Student: What are we working with?

Tutor: The target is an HTH araC/xylS-type domain-containing protein from Zunongwangia, a helical domain of a family known for binding DNA. Its sequence, numbered along the chain, is: MDKSEHSSSQLNYIDYGMALEYSRLLDKIMQREKFYLIQNLKIDEISKHLMLTSKELDYILQKAKRKSFNQYLDDLRVTEVKEMINIPEYENCDLECLAESCGFSNFNDFESALCRVYNTNPQEFREQFIEQDV

Student: And the binder?

Tutor: A 91-residue minibinder with three helices. The starting sequence, and our first parent, is: MRRSRRELRRELRRLRRQIKRHHLALLRRLERFRGRFYGREFERGGGRFFRFIRRRRRRARRYLLEQSDQDPEFKELRRLRKRYYRVARQL

Predicted starting complex, target first:
């Protein structure tokens, strides 16, 4: 029971259809509650809220989205940063500060998520997504 | 003598169906739940973005920390998962 090889085989009761349903529920909850804005959010805090084990949630994310829990959070966080930089009040805000406010605990994770989600880097990010007609 | 492999696989299929049924019931309950802490509402009376985010974080973490293990559906799922693991180990 304690061997890792047996752990993944013991989740076979979660088929792809069930994984998709929970994945869609998770997306809806995250969109409404924005739990990803919490820095250092642990997988067990979310899995417990969904009445799942951490292993079940990790398996669901792998099966439905091919992401780890932290990748899933960071991809949501970087989308929030993109939306925030388009608000005039925050147009000139330091990206490191904005990323931290959106839940990133370090800038390297933000850079990785930018690359993964928007195929860009911090220097080009503002040029690509804040450019105005004038 | 223990159960045959065929009997154990039948029991696993039965447990899998039960676990799936309880997961779907839980999923339907969670979809009906509308969080009271949060919509996509920006702060009325206009705090700046960072004040909004800090308050949102505190409310969200407090809500998550109030989770209870006493839900009957969660207890039943836990029982079924343990039984599933025990049967699966015999194969």
């Amino acid at each position: 029971m304690d061997k890792s090889e047996h752990s993944s085989s013991q989740l076979n009761y979660i088929d792809y259809g069930m994984a998709l349903e929970y994945s869609r529920l998770l997306d809806k909850i995250m969109q409404r509650e924005k739990f990803y804005l919490i820095q250092n959010l642990k997988i067990d805090e979310i899995s417990k809220h969904l009445m799942l084990t951490s292993k079940e949630l990790d398996y669901i994310l792998q099966k439905a989205k091919r992401k780890s829990f932290n990748q899933y959070l960071d991809d949501l966080r970087v989308t929030e940063v993109k939306e925030m930089i388009n608000i005039p009040e925050y147009e000139n805000c330091d990206l490191e500060c904005l990323a931290e406010s959106c839940g990133f605990s370090n800038f390297n994770d933000f850079e990785s998520a930018l690359c993964r989600v928007y195929n860009t880097n911090p220097q080009e990010f503002r040029e690509q997504f804040i450019e105005q007609d004038v | 003598m223990r159960r045959s492999r065929r009997e154990l696989r039948r029991e696993l299929r039965r447990l899998r169906r039960q676990i799936k049924r309880h997961h779907l019931a839980l999923l339907r309950r969670l979809e009906r739940f509308r969080g009271r802490f949060y919509g996509r509402e920006f702060e009325r009376g206009g705090g700046r973005f960072f004040r909004f985010i800090r308050r949102r974080r505190r409310r969200a973490r407090r809500y998550l920390l109030e989770q209870s293990d006493q839900d009957p559906e969660f207890k039943e799922l836990r029982r079924l998962r343990k039984r599933y693991y025990r049967v699966a180990r015999q194969l």

Student: Where do they meet?

Tutor: Binder helix 1 runs along the target's Y13, M18, Y22 and L25. Helix 2 covers F35, L37, I38 and H49 on the target, and reaches M84, Y90 and S101. Helix 3 sits near the target's Y13 and E56. The poses and the rankings are all calculated, and only experiments could confirm them.

Student: Start with L27V+Y84F. What did the old residues do?

Tutor: L27, on helix 1, packs against the target's Y22 and L25. Y84, on helix 3, lies against Q10 and Y13. The variant is about as good a predicted binder as the parent, which stays. V27 keeps both contacts, and F84 still covers Y13, now beside N12. Both edits stay hydrophobic, which probably explains the small effect.

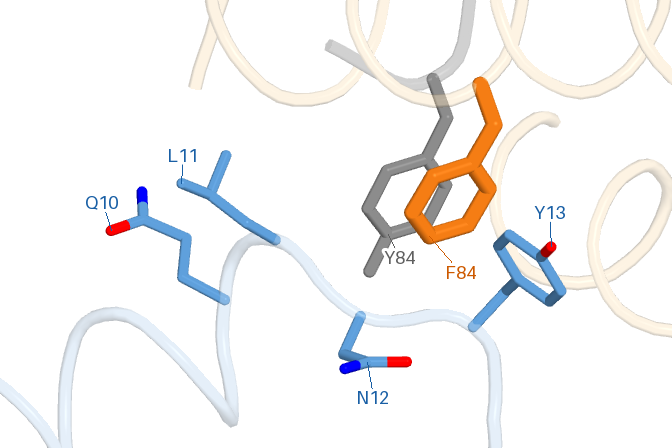
Close-up of Y84F, with the old side chain in gray, the new one in orange and the target's Q10, L11, N12 and Y13 in blue. Each close-up shows one of several predicted models, with close polar atoms joined by dashes; the description keeps to bonds found in a majority of the models.

Student: Next is L64I+D69N. Does either position touch the target?

Tutor: L64 does: from helix 2 it packs on the target's F35, I46 and H49. D69, in the following loop, has no steady contact. Again the prediction hardly moves, so the parent is kept. I64 holds F35 and H49 and trades I46 for E45, while N69 touches nothing. One greasy side chain seems able to stand in for another here.

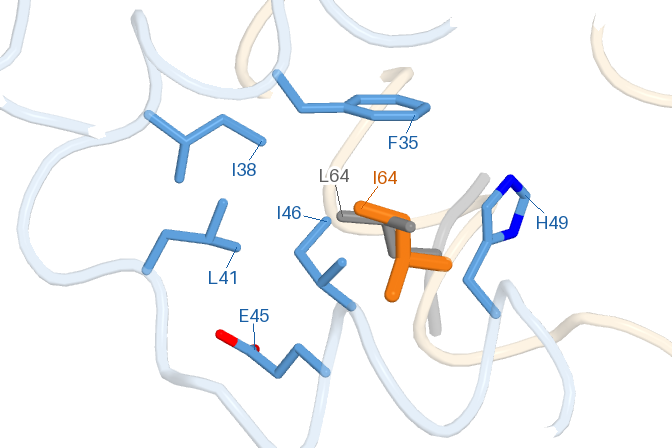
Close-up of L64I beside the target's F35, I38, L41, E45, I46 and H49.

Student: What about K20L+H23W, both on helix 1?

Tutor: K20 forms a salt bridge with the target's D15 and packs on M18. H23 hydrogen-bonds to Y22 and packs on Y22 and M18. This variant is a poorer predicted binder, so neither edit is kept. The model settles on no trustworthy pose, so there are no new contacts to read. L20 cannot pair with D15, which may hurt, but the edits were not separated.

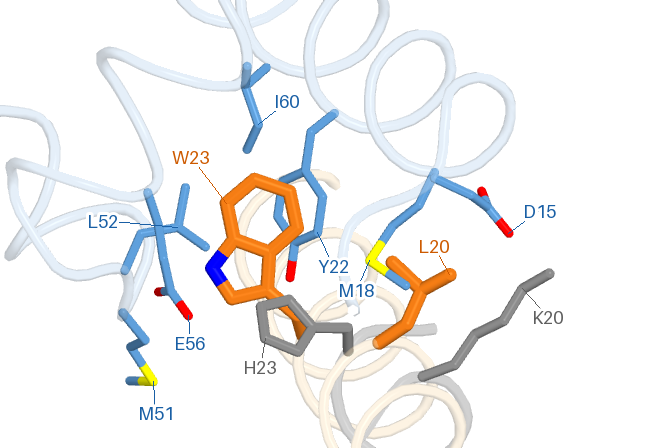
Close-up of H23W and K20L, laid onto the parent's pose, with the target's D15, M18, Y22, M51, L52, E56 and I60.

Student: And L24F+R81Y?

Tutor: L24, on helix 1, only grazes the target's E21. R81, on helix 3, packs on Y13 and E56 and forms a salt bridge with E56. The pair makes a poorer predicted binder, and the parent stands. The pose is again too uncertain to interpret. Tyrosine has no positive charge to offer E56, a plausible cost, though L24F could share the blame.

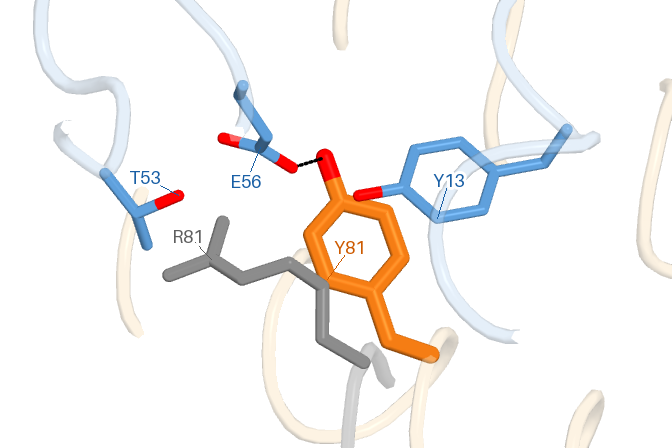
Close-up of R81Y near the target's Y13, T53 and E56.

Student: R44P+G45R changes the loop between helices 1 and 2. Is anything there to lose?

Tutor: Neither R44 nor G45 has a steady contact with the target. The variant is a better predicted binder, so P44 and R45 enter the parent. R45 now forms a salt bridge with the target's E89, and P44 just reaches Y90. The new charge pair is a likely contributor, but P44 came with it and contacts elsewhere shifted too.

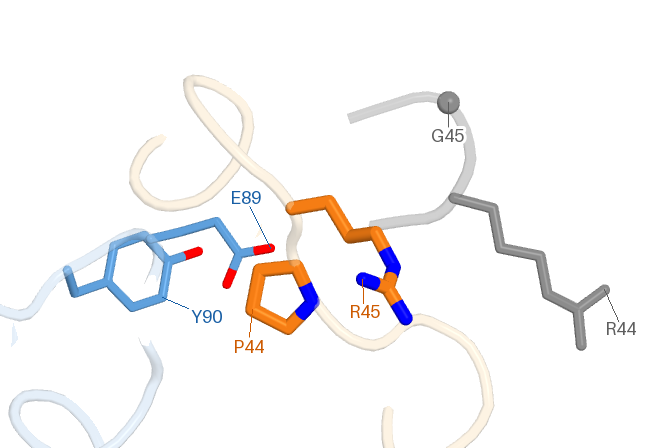
Close-up of G45R and R44P, with the old binder laid onto the new pose and the target's E89 and Y90 shown.

Student: With those in place, what does F49Y+S68R do?

Tutor: F49, on helix 2, packs on the target's M84, Y90 and L98. S68, in the loop after that helix, has no steady contact. Together the edits give a better predicted binder, and both are carried forward. Y49 still packs on M84 and Y90, adds I87, and hydrogen-bonds to E80; its backbone also bonds to Y90. R68 comes only marginally near H49. Tyrosine probably helps by keeping the ring while adding a polar group, though the edits weren't tested apart.

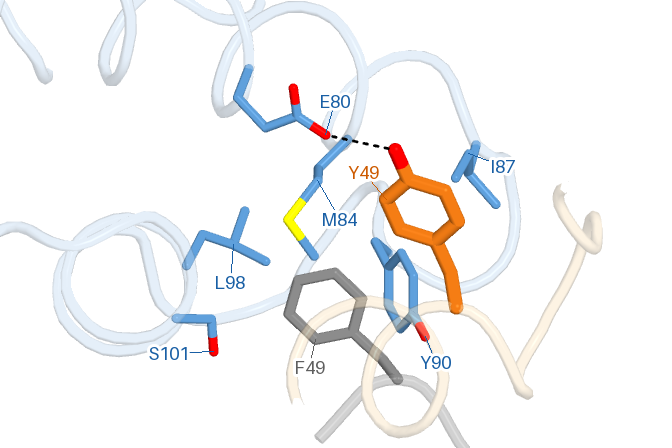
Close-up of F49Y with the target's E80, M84, I87, Y90, L98 and S101.

Student: Now G35W+R56E. Where are they?

Tutor: G35 is at the end of helix 1, barely in reach of the target's R32. R56, on helix 2, hydrogen-bonds to the backbone of R32 and packs on K34 and L37. This is a far poorer predicted binder, so the parent is unchanged. Neither W35 nor E56 makes a steady contact, and the whole pose shifts, costing Y49 its packing on M84 and I87. Glutamate is shorter than arginine and oppositely charged, so it may be unable to replace R56's contacts; W35 may also matter.

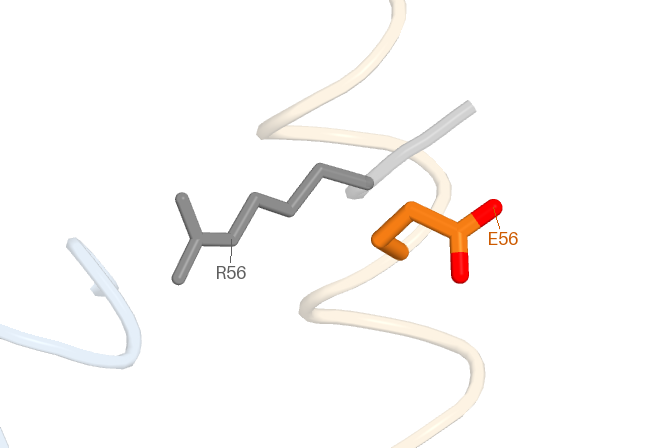
Close-up of R56E, with the old binder laid onto the new pose and no target residue near enough to draw.

Student: A60I+Y84T enlarges one residue and shrinks another. What did they touch?

Tutor: A60 sits on helix 2 against the target's F35 and I38, and Y84 packs on N12 and Y13. The variant is a far poorer predicted binder, and the parent remains. No reliable pose comes out, so the contacts can't say why. Isoleucine may be too bulky beside F35, and threonine lacks the aromatic ring that F84 had kept; either or both could be responsible.

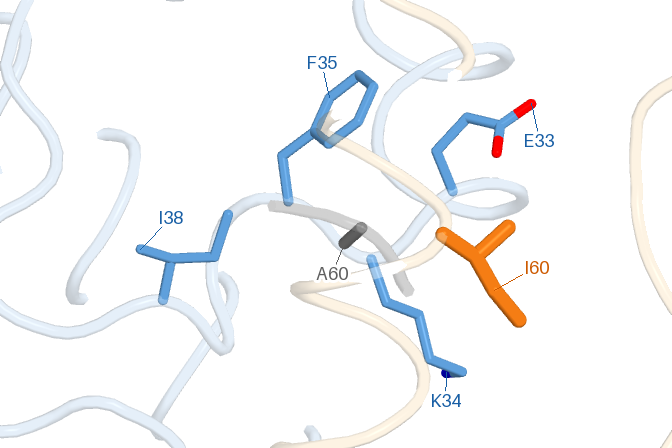
Close-up of A60I, laid onto the parent's pose, with the target's E33, K34, F35 and I38.

Student: What about R9W+K20R?

Tutor: R9, near the start of helix 1, has no steady contact. K20 packs on the target's M18 and, in this parent, pairs with E21. The result is roughly level with the parent, which is retained. R20 reproduces both of K20's contacts, as one might expect when the positive charge is preserved. W9 gains packing on L11, with no visible benefit.

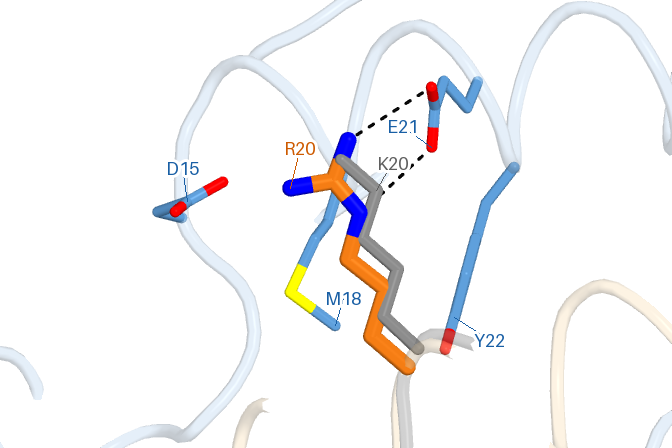
Close-up of K20R with the target's D15, M18, E21 and Y22.

Student: And R9S+R57T?

Tutor: R9 is still free of the target. R57, on helix 2, packs on L37 and I38 and hydrogen-bonds to the backbone of E100. The variant is a poorer predicted binder, so the parent keeps its place. S9 touches nothing. T57 packs on F35 and I38 and bonds to the backbone of E33 instead, in a shifted pose where H23 loses its hydrogen bonds to Y22 and to the backbone of L50. Threonine is probably too short to do R57's job.

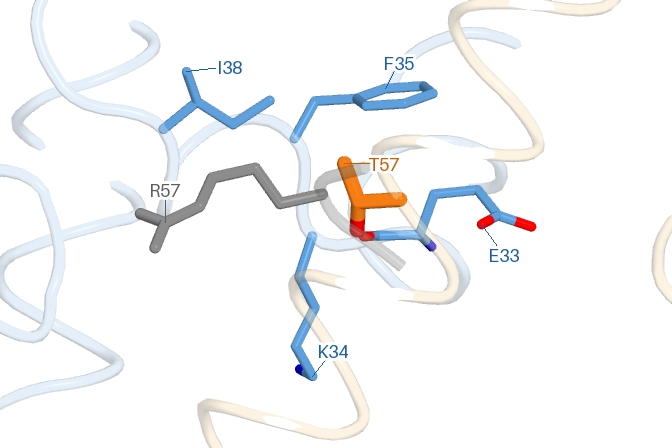
Close-up of R57T, with the old binder laid onto the new pose and the target's E33, K34, F35 and I38.

Student: L27F+A60R returns to two familiar positions. What is at stake?

Tutor: L27 now packs on the target's Y22, L25 and L50, and A60 on F35 and I38. The pair is a poorer predicted binder and is not adopted. F27 actually keeps every contact and adds L52. R60 bonds to the backbone of E33 and packs on K34 and I38, but leaves F35. Swapping a small, nonpolar residue for a long, charged one may be the cost, though the contacts don't settle it.

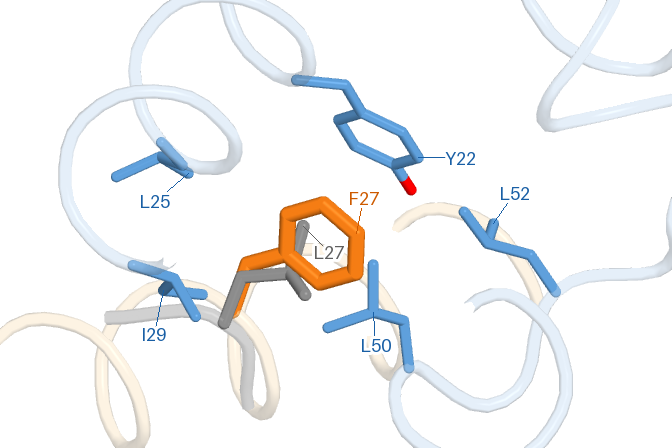
Close-up of L27F with the target's Y22, L25, I29, L50 and L52.

Student: Then L27I+R68L?

Tutor: L27 has the same three partners, and R68 merely skims H49. This one is a far poorer predicted binder, leaving the parent as it was. I27 holds on to Y22 alone, L68 packs on K48 and M51, and H23 loses its bond to the backbone of L50. The lost packing at 27 may contribute, but V27 was tolerated in an earlier parent, so the contacts don't fully explain so large a drop.

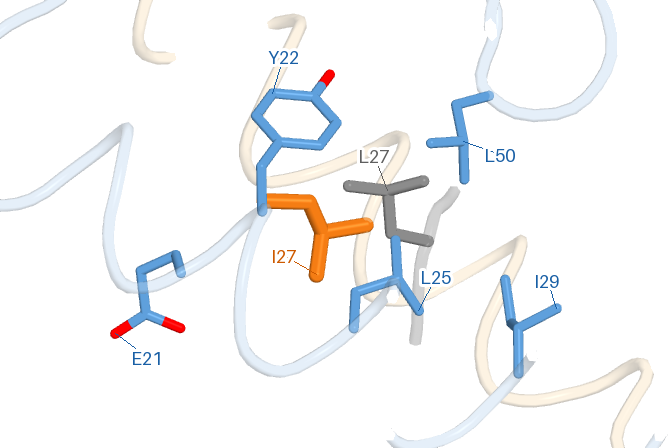
Close-up of L27I with the target's E21, Y22, L25, I29 and L50.

Student: What does L64E+R81Q put at risk?

Tutor: L64's packing on F35, I46 and H49, and R81's salt bridge with E56, packing on Y13 and hydrogen bond to the backbone of M51. The variant is a far poorer predicted binder, so both edits are dropped. E64 has no steady contact, Q81 keeps only Y13, and the pose shifts. A charged residue suits a greasy patch badly, and glutamine can't form the salt bridge; which matters more is unknown.

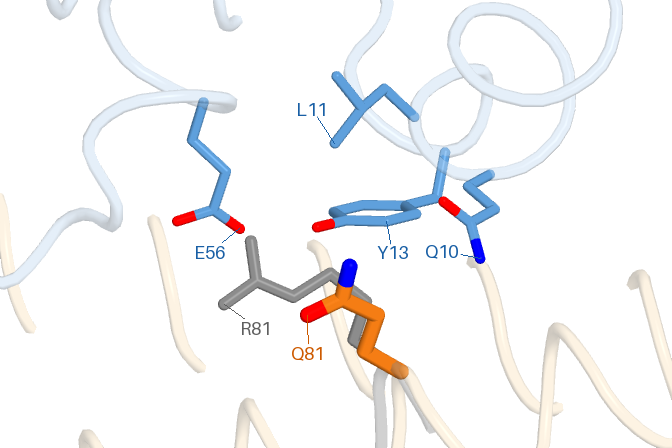
Close-up of R81Q, with the old binder laid onto the new pose and the target's Q10, L11, Y13 and E56.

Student: K20D+I53R reverses one charge and adds another. What do the old residues do?

Tutor: K20 packs on M18 and pairs with E21. I53, on helix 2, packs on L37 and E80. The variant is a far better predicted binder, and D20 and R53 join the parent. R53 forms a salt bridge with E80 and packs on E80 and M84. D20 gives up the E21 pair but hydrogen-bonds to Y22 and packs on Y22 and M18. Nearby, R16 gains a salt bridge with E56. The added charge pairing is a reasonable explanation, but the edits' shares are unknown.

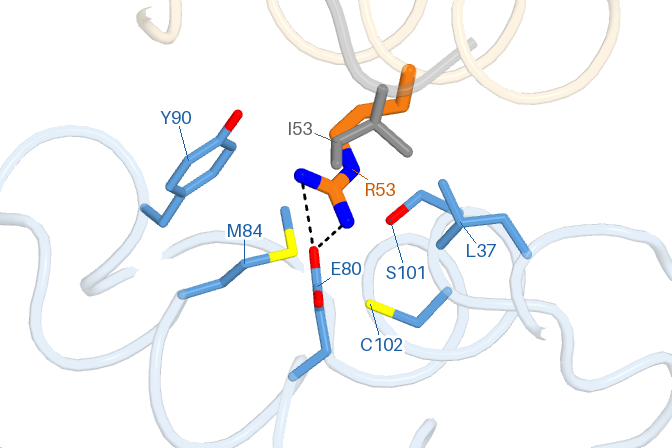
Close-up of I53R with the target's L37, E80, M84, Y90, S101 and C102.

Student: In that new parent, what about H23Q+L27R?

Tutor: H23 hydrogen-bonds to Y22 and to the backbone of L50, and packs on Y22, M51 and L52. L27 packs on Y22 and L25. The double edit is a far poorer predicted binder, so the parent holds. It has no dependable pose. R27 would place a charge against a largely greasy patch, a likely problem, but H23Q could contribute.

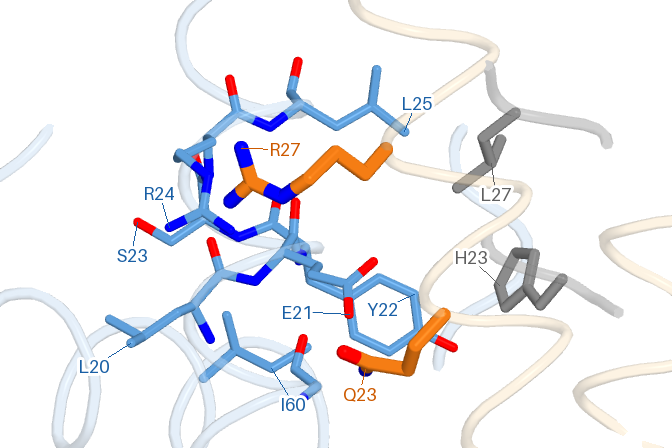
Close-up of H23Q and L27R, laid onto the parent's pose, with the target's M18, L20, E21, Y22, S23, R24, L25 and I60.

Student: And F37K+Y38P, where helix 1 gives way to the loop?

Tutor: Neither F37 nor Y38 has a steady contact in this parent. The prediction is essentially level, and the parent stays. K37 and P38 don't touch the target either, which fits the lack of effect.

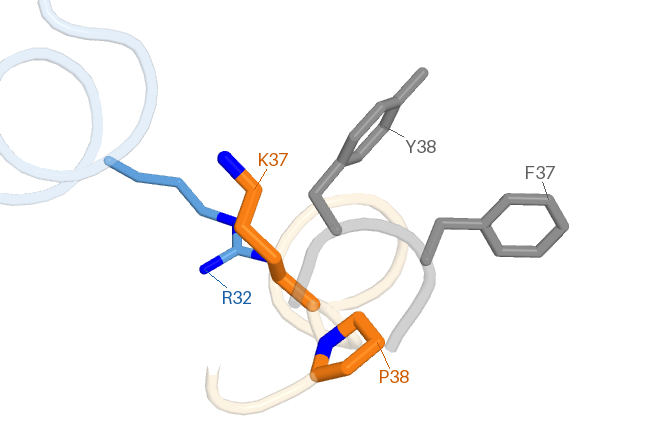
Close-up of F37K and Y38P, with the old binder laid onto the new pose and the target's R32.

Student: So which design ends up best?

Tutor: The parent carrying R44P, G45R, F49Y, S68R, K20D and I53R, a far better predicted binder than the starting design: MRRSRRELRRELRRLRRQIDRHHLALLRRLERFRGRFYGREFEPRGGRYFRFRRRRRRRARRYLLEQRDQDPEFKELRRLRKRYYRVARQL

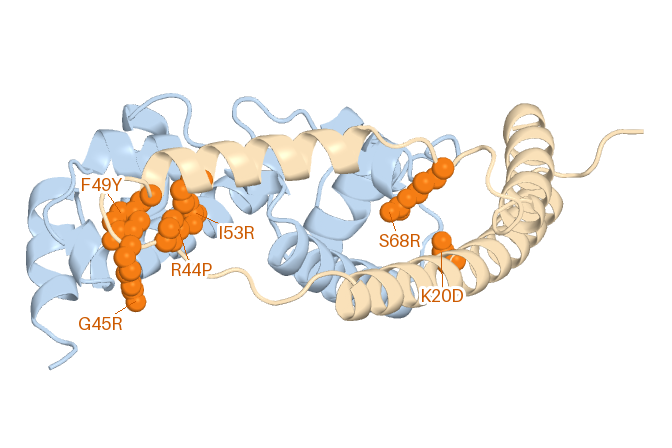
The whole final complex, with the target in pale blue, the binder in pale orange and the side chains that differ from the start as orange spheres.

Student: What does this target want from a binder?

Tutor: The predictions favor greasy side chains facing its greasy patches. At 64, against F35, I46 and H49, leucine or isoleucine serves, while the variant with glutamate fell far. At 27, against Y22 and L25, leucine is the safe choice; valine was tolerated, but the variants with phenylalanine, isoleucine or arginine all did worse. Position 60, beside F35 and I38, seems to want small alanine. An aromatic ring looks suitable at 84, near Y13.

Student: And the charged positions?

Tutor: The target's acidic residues favor well-placed arginines: R53 for E80, and R16 and R81 near E56. R45 met E89 when it was introduced, though that contact is absent from the final pose. R56 and R57 also look worth keeping for their reach along the F35 to I38 stretch. But positive charge isn't a universal rule: D20, beside Y22, came with the largest gain.

Student: What about H23 and Y49?

Tutor: Both mix ring and polarity. H23 bonds to Y22 and the backbone of L50, and both variants that replaced it did worse. Y49 packs on Y90. What to avoid is acid at 56 or 64, bulk at 60, and loss of the arginine at 81. Most of these edits came in pairs, so those are leanings, not proofs. Positions without contacts, such as 9, 37, 38 and 69, offer little to gain.